Student: The target is an LSM domain-containing protein from Strophariaceae: MPQQPESAARIRICKVDETMVDKKIRVAGRVIAYNSHTGLAVLLDGKFGLLVDTDLSLDEESSDWATERLATVVTMGHLERSEQPLAVPLMPAHAPPVAINRELVLRAILIVRSPDLDLKLWNSVLEEEEEYQESKVKH

The starting design is an 83-residue minibinder: GEEAAERQVRQILFTIILLGPDTFQRVMKHLSPKERKLVLKFILEDEFPISGFMNDEDKKDYRKIQKLAKKYVKEHPEELEEQ

Predicted starting complex, target first:
Amino acid sequence: MPQQPESAARIRICKVDETMVDKKIRVAGRVIAYNSHTGLAVLLDGKFGLLVDTDLSLDEESSDWATERLATVVTMGHLERSEQPLAVPLMPAHAPPVAINRELVLRAILIVRSPDLDLKLWNSVLEEEEEYQESKVKH
Amino acid sequence: GEEAAERQVRQILFTIILLGPDTFQRVMKHLSPKERKLVLKFILEDEFPISGFMNDEDKKDYRKIQKLAKKYVKEHPEELEEQ
Repeated sequence: MPQQPESAARIRICKVDETMVDKKIRVAGRVIAYNSHTGLAVLLDGKFGLLVDTDLSLDEESSDWATERLATVVTMGHLERSEQPLAVPLMPAHAPPVAINRELVLRAILIVRSPDLDLKLWNSVLEEEEEYQESKVKH
Repeated sequence: GEEAAERQVRQILFTIILLGPDTFQRVMKHLSPKERKLVLKFILEDEFPISGFMNDEDKKDYRKIQKLAKKYVKEHPEELEEQ
């Protein structure tokens, strides 16, 4: 049996749900909120947000995303279910409504500021991959 | 200019690497012919600096992507031809 490290599934934020709990995933989005007291961040993509637990991924160099407004980041970690709804960090004033599942949190292993990421390309490729996989379901 | 084109190619390459090798063919289909040509040249010439954001898994993925790019050019030699 080959020894390979677990590969993180690349998932759009809008597709993250309870079926992904305990899986290692990689998501891309913009940091719209961060609470330094709880260590929770909200990653935004469109009208969906994902809570990210940043405690394991913080060091002096990796926290530059916390000070940049709407920094584009790539985050990798394990998705966890919280037994209690988590406190959502304070969202910006006048922010449009954002759907956030308060019982799911990505326990981040890595958060990397990614200003060079083409988020439109990322999402378009993954959306088409999802559609392809869904179309393969037949009798 | 040339600097804007290089930034665009770096953005595409960065995104390809972070998406991983399984989506390589789909990424190629999303790119314009000009974008594909530039991206393939950068990958094949190994000109993309691999630092700062890449862990060991990403580095392995990049090497797989390089192999996929070589195969792609063999199967589509017109992609690198001057027009």

Where do they meet?

Tutor: The binder's first two helices meet the target's Leu121, Trp122, Val125 and Leu126, a nonpolar patch flanked by Asp116, Glu128 and Glu129. The binder's Asp61 and Asp58, on its fourth helix, form salt bridges with the target's Arg10 and Arg26, respectively. Structures and outcomes alike are computed, by comparing modelled interfaces, rather than measured. Each step changes the binder and is judged against the parent sequence, the best design so far.

Student: What comes of serine in place of Gln11, with isoleucine in place of Met54?

Tutor: A predicted gain, and this becomes the parent sequence. Gln11 rests against the target's Asp116, whereas serine hydrogen-bonds to that residue's backbone. Neither side chain at loop position 54 makes steady contact here. The new bond may help, but the credit cannot be divided.

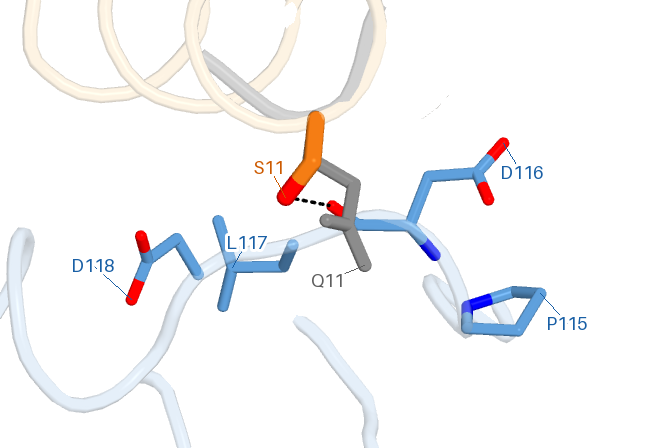
Serine in place of Gln11 near the target's Asp116, with old side chains gray, new ones orange and target residues blue. These views use one predicted model apiece and draw its polar contacts as dashes; the description keeps to bonds found in a majority of the models.

Student: And glycine in place of Leu19, with methionine in place of Val27?

Tutor: That is predicted to be very damaging, so the parent sequence stays. Glycine keeps the backbone hydrogen bond to the target's Arg10 but gives up leucine's packing on Trp122, Val125 and Leu126. Methionine adds contact with the target's Leu121, apparently too little to repay that uncovered nonpolar surface.

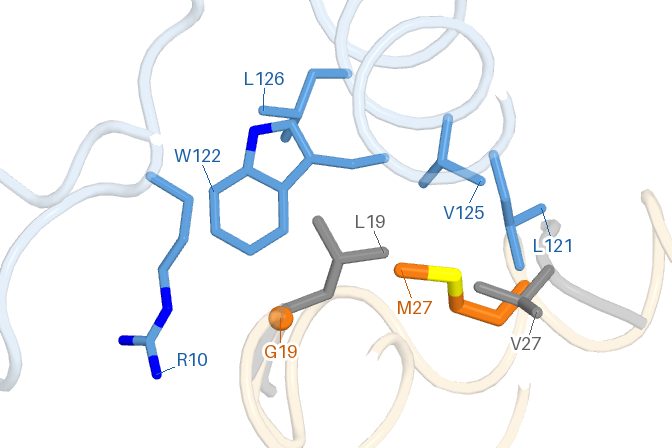
Glycine in place of Leu19 and methionine in place of Val27, by the target's Leu121, Trp122, Val125 and Leu126.

Student: Phenylalanine in place of Ile12, and isoleucine in place of Leu18?

Tutor: The pair is predicted to be tolerated, though it is not kept. Phenylalanine sits more fully on the target's Leu121, and Ile18 extends the packing from the target's Leu117 to Val74 and Trp122. More contact brings no evident benefit here.

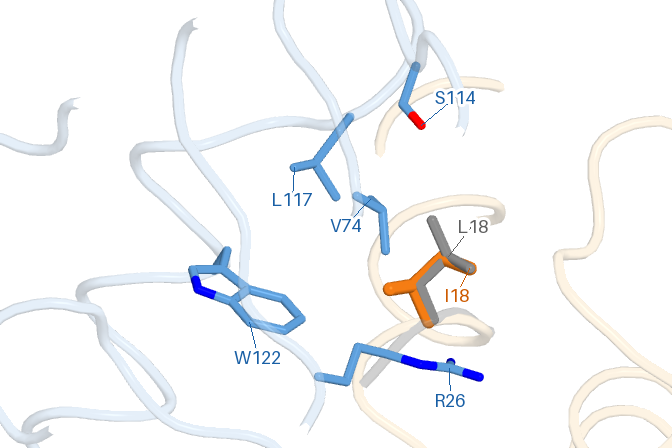
Isoleucine in place of Leu18, near the target's Val74, Leu117 and Trp122.

Student: What about histidine in place of Gly20, with tryptophan in place of Asp58?

Tutor: This is expected to be a weaker binder and is dropped. Histidine, like glycine, only grazes the target's Arg10. Tryptophan forfeits aspartate's salt bridge with the target's Arg26 and finds no steady partner. That may be the cost, though the binder's Leu18 also loses its backbone bond to the target's Arg10.

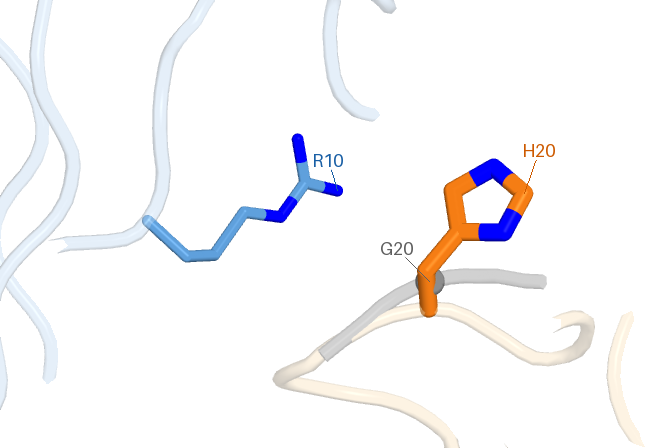
Histidine in place of Gly20, beside the target's Arg10.

Student: Next is isoleucine in place of the binder's Arg26, with aspartate in place of Asn55.

Tutor: These are predicted to be advantageous, and both enter the parent sequence. On the second helix, isoleucine keeps arginine's packing on the target's Val125, Glu128 and Glu129, while the binder's Lys29 takes over the salt bridge to Glu128. Asn55 hardly reaches the target's Leu110, whereas Asp55 pairs with the target's Arg26, and neighbouring Ile54 now meets the target's Val112. Either change could be responsible.

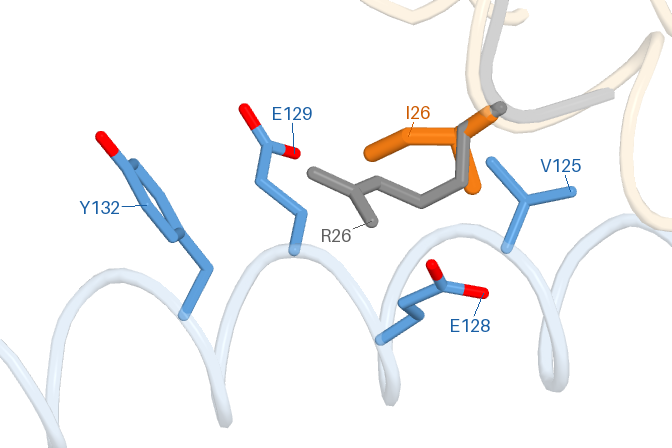
Isoleucine in place of the binder's Arg26, against the target's Val125, Glu128 and Glu129.

Student: How about valine in place of Phe14, and lysine in place of His30?

Tutor: No real difference is predicted, so neither is adopted. The smaller valine loses the target's Ser114 and Leu117, retaining Asp116. Lysine turns histidine's hydrogen bond with the target's Glu128 into a salt bridge and also bonds to Ser124. The effects may cancel, or both may be small.

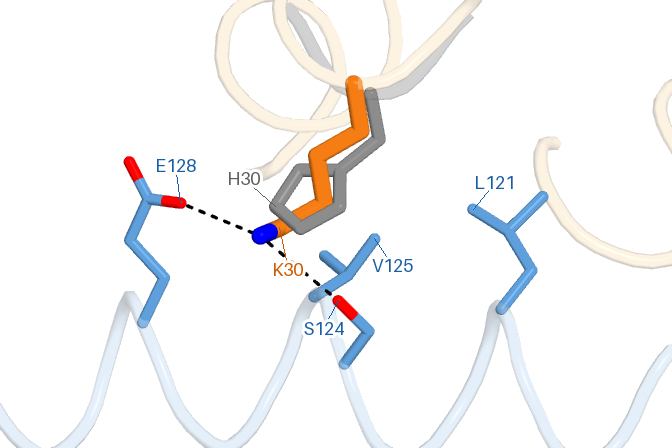
Lysine in place of His30, near the target's Ser124 and Glu128.

Student: Isoleucine in place of Leu19, together with asparagine in place of Asp58?

Tutor: A large predicted loss, leaving the parent sequence as it is. Isoleucine touches the same target residues as leucine, so its contacts reveal no fault. Neutral asparagine cannot keep the salt bridge to the target's Arg26, and the binder's Asp55 loses its bridge too, although Glu57 gains one. Disrupted charge pairing could contribute, as could isoleucine's different branching.

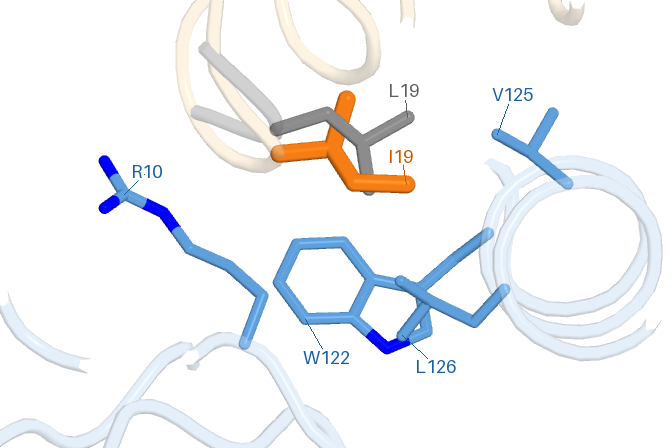
Isoleucine in place of Leu19, by the target's Trp122, Val125 and Leu126.

Student: What follows from leucine in place of Val27 and threonine in place of Ile54?

Tutor: They are predicted to be harmful and are discarded. Leucine keeps the target's Val125 and adds Leu121. The smaller, more polar threonine loses isoleucine's contact with the target's Val74 and Val112. Those nonpolar strand residues may suit a nonpolar neighbour better, though leucine could share the blame.

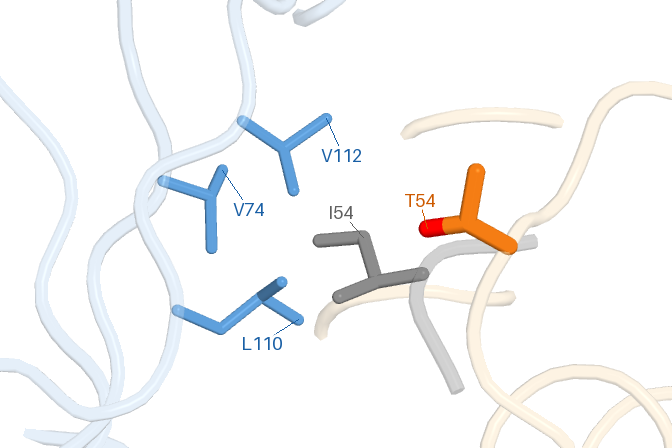
Threonine in place of Ile54, near the target's Val74 and Val112.

Student: And phenylalanine in place of Ile54, with leucine in place of Asp55?

Tutor: That is predicted to be harmless, without displacing the parent sequence. Phenylalanine makes no steady contact, while Leu55 trades the salt bridge for packing on the target's Met76 and Leu110. Perhaps one nonpolar contact stands in for another.

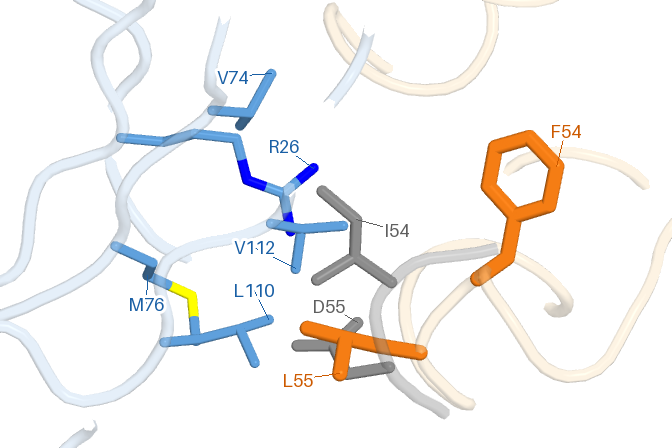
Phenylalanine in place of Ile54 and leucine in place of Asp55, near the target's Arg26, Met76 and Leu110.

Student: Methionine in place of Ile12, plus glutamine in place of Leu18?

Tutor: The prediction is essentially level, and the parent sequence stands. Methionine lets go of the target's Leu121. Glutamine keeps the backbone bond to the target's Arg10, hydrogen-bonds to Arg26 and lies against Val74, Leu117 and Trp122. Position 18 seems to accept a neutral polar side chain.

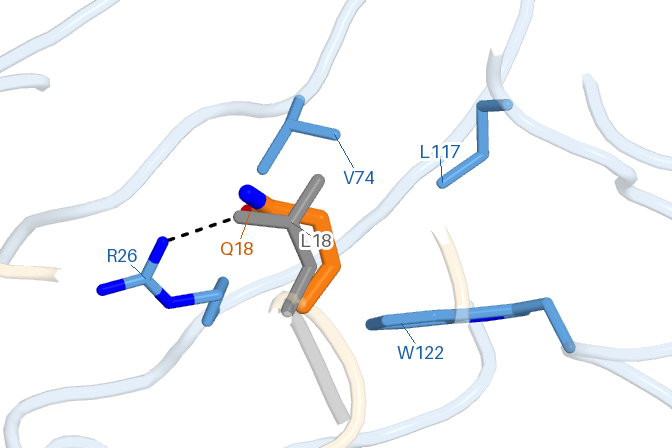
Glutamine in place of Leu18, among the target's Arg26, Val74, Leu117 and Trp122.

Student: What happens with lysine in place of Ile54 and glutamine in place of Asp58?

Tutor: A weaker binder is expected, so both are set aside. Lysine loses the packing on the target's Val74 and Val112, and glutamine loses the salt bridge to the target's Arg26. The binder's Leu18 and Asp55 lose their bonds to that arginine too, which again suggests that it matters.

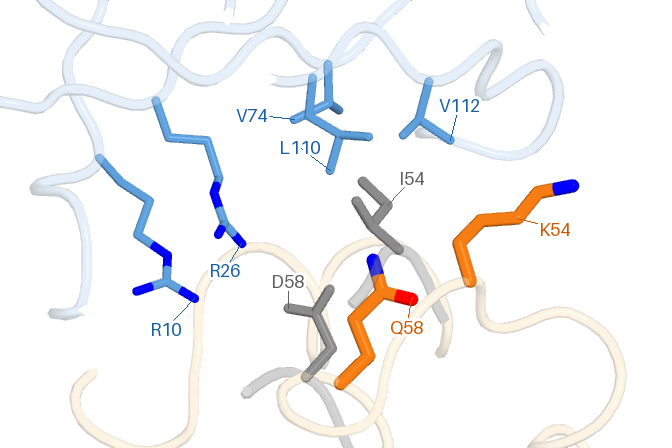
Lysine in place of Ile54 and glutamine in place of Asp58, near the target's Arg26, Val74 and Val112.

Student: Then phenylalanine in place of Leu19, with glutamine in place of His30?

Tutor: This is predicted to be very harmful and is not kept. The modelled placement is too uncertain to read new contacts from. Leucine's packing and histidine's hydrogen bond to the target's Glu128 are both at stake. The ring may be too bulky, but that is a guess.

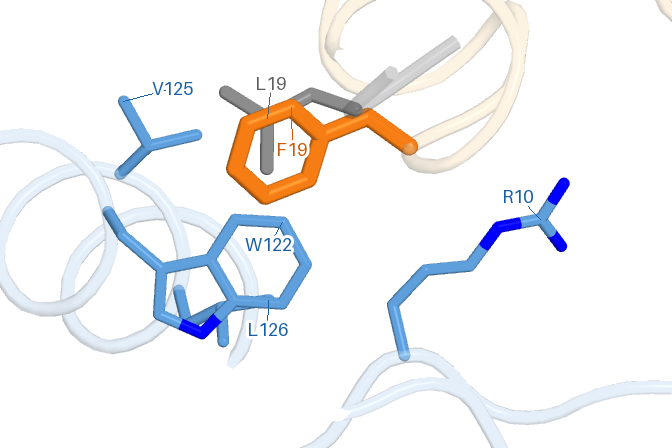
Phenylalanine in place of Leu19, with the target's Trp122, Val125 and Leu126.

Student: Aspartate in place of Ser11, and tryptophan in place of Asp61?

Tutor: The predicted loss is large, and the parent sequence holds. Aspartate replaces serine's hydrogen bond with a negative charge beside the target's Asp116, where repulsion is plausible. Tryptophan leans on the target's Arg10 but cannot keep the salt bridge, and the binder's Leu18 loses its backbone bond there.

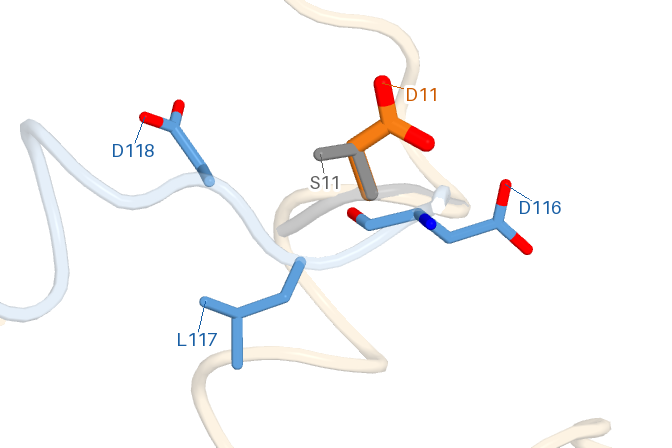
Aspartate in place of Ser11, beside the target's Asp116.

Student: What of alanine in place of Val27, with glutamine in place of Asp61?

Tutor: Together they are predicted to be tolerated, but are not carried forward. Alanine scarcely reaches the target's Val125, and glutamine gives up the salt bridge to the target's Arg10. So that bridge looks dispensable, and the previous loss more likely reflects charge repulsion or tryptophan's bulk.

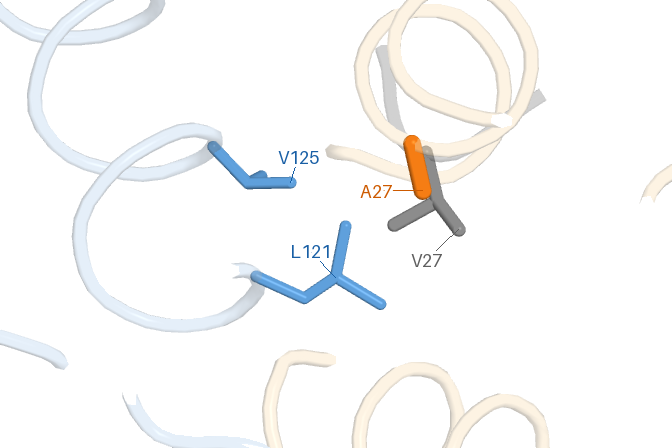
Alanine in place of Val27, near the target's Leu121 and Val125.

Student: Arginine in place of Lys60, and alanine in place of Leu68?

Tutor: They are predicted to be harmless, with no gain to keep. Both lie on the fourth helix. Lys60 only brushes the target's Gln4, and neither arginine nor either side chain at 68 makes steady contact, so little is at stake.

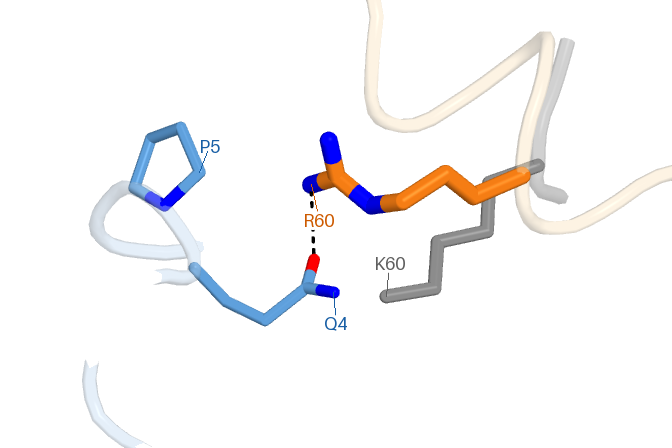
Arginine in place of Lys60, near the target's Gln4 and Pro5.

Student: How do valine in place of Ile54 and glutamate in place of Asp55 fare?

Tutor: About the same in the prediction, so the parent sequence remains. Valine loses the target's Val74 and Val112, and glutamate, despite its charge, loses the bridge to the target's Arg26. Neither contact seems essential, so lost packing alone does not explain the earlier setbacks at 54.

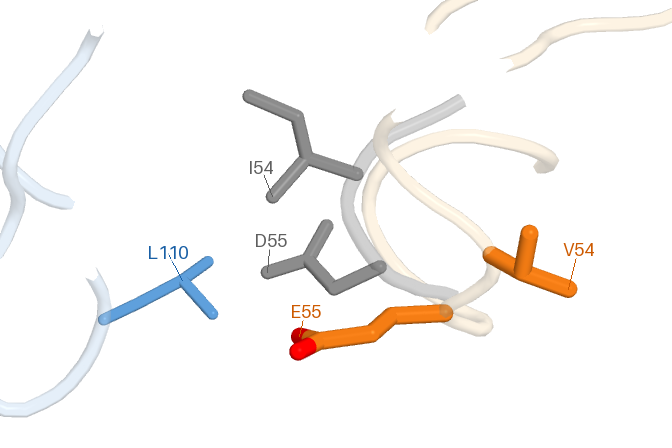
Valine in place of Ile54 and glutamate in place of Asp55 near the target's Leu110, with the old binder overlaid on the new pose.

Student: And arginine in place of Leu18, with lysine in place of Leu19?

Tutor: A much weaker binder is expected, and both are rejected. Arg18 touches the target's Val74 and Leu117 but loses the backbone bonds to Arg10 and Arg26. Lys19 still meets the target's Trp122 and Val125 but not Leu126. Positive charges probably sit poorly on nonpolar surface so near the target's arginines.

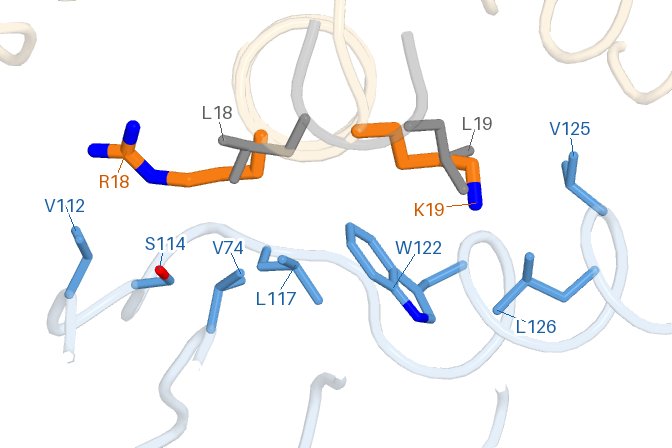
Arginine in place of Leu18 and lysine in place of Leu19, by the target's Val74, Leu117, Trp122 and Val125.

Student: Which design comes out best overall?

Tutor: The one carrying Ser11, Ile26, Ile54 and Asp55, a predicted gain over the start with a confidently modelled interface: GEEAAERQVRSILFTIILLGPDTFQIVMKHLSPKERKLVLKFILEDEFPISGFIDDEDKKDYRKIQKLAKKYVKEHPEELEEQ

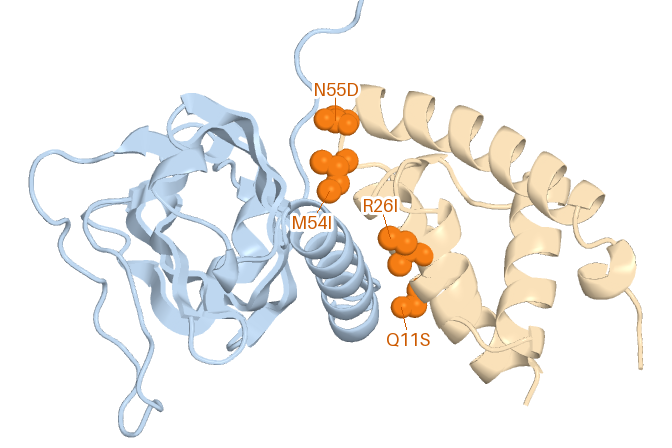
The final complex, with the target pale blue, the binder pale orange and side chains that differ from the start as orange spheres.

Student: So what does this target want from a binder?

Tutor: The predictions favor leucine at binder position 19, on the target's Trp122, Val125 and Leu126, and aspartate at 58, facing the target's Arg26. Every replacement of either accompanies a predicted loss, though always alongside another change. Around them, the binder's Thr15 and Ile26 pack on the target's helix, Lys29 and His30 engage its Glu128, and the backbone at 18 and 19 bonds to its Arg10.

They also favor a small, neutral hydrogen-bonding residue at binder position 11 and a nonpolar one at 54, with aspartate or leucine workable at 55. Positions 12, 60 and 68 look permissive. They argue against negative charge beside the target's Asp116, polar residues at 54, tryptophan at 61, and positive charges together at 18 and 19.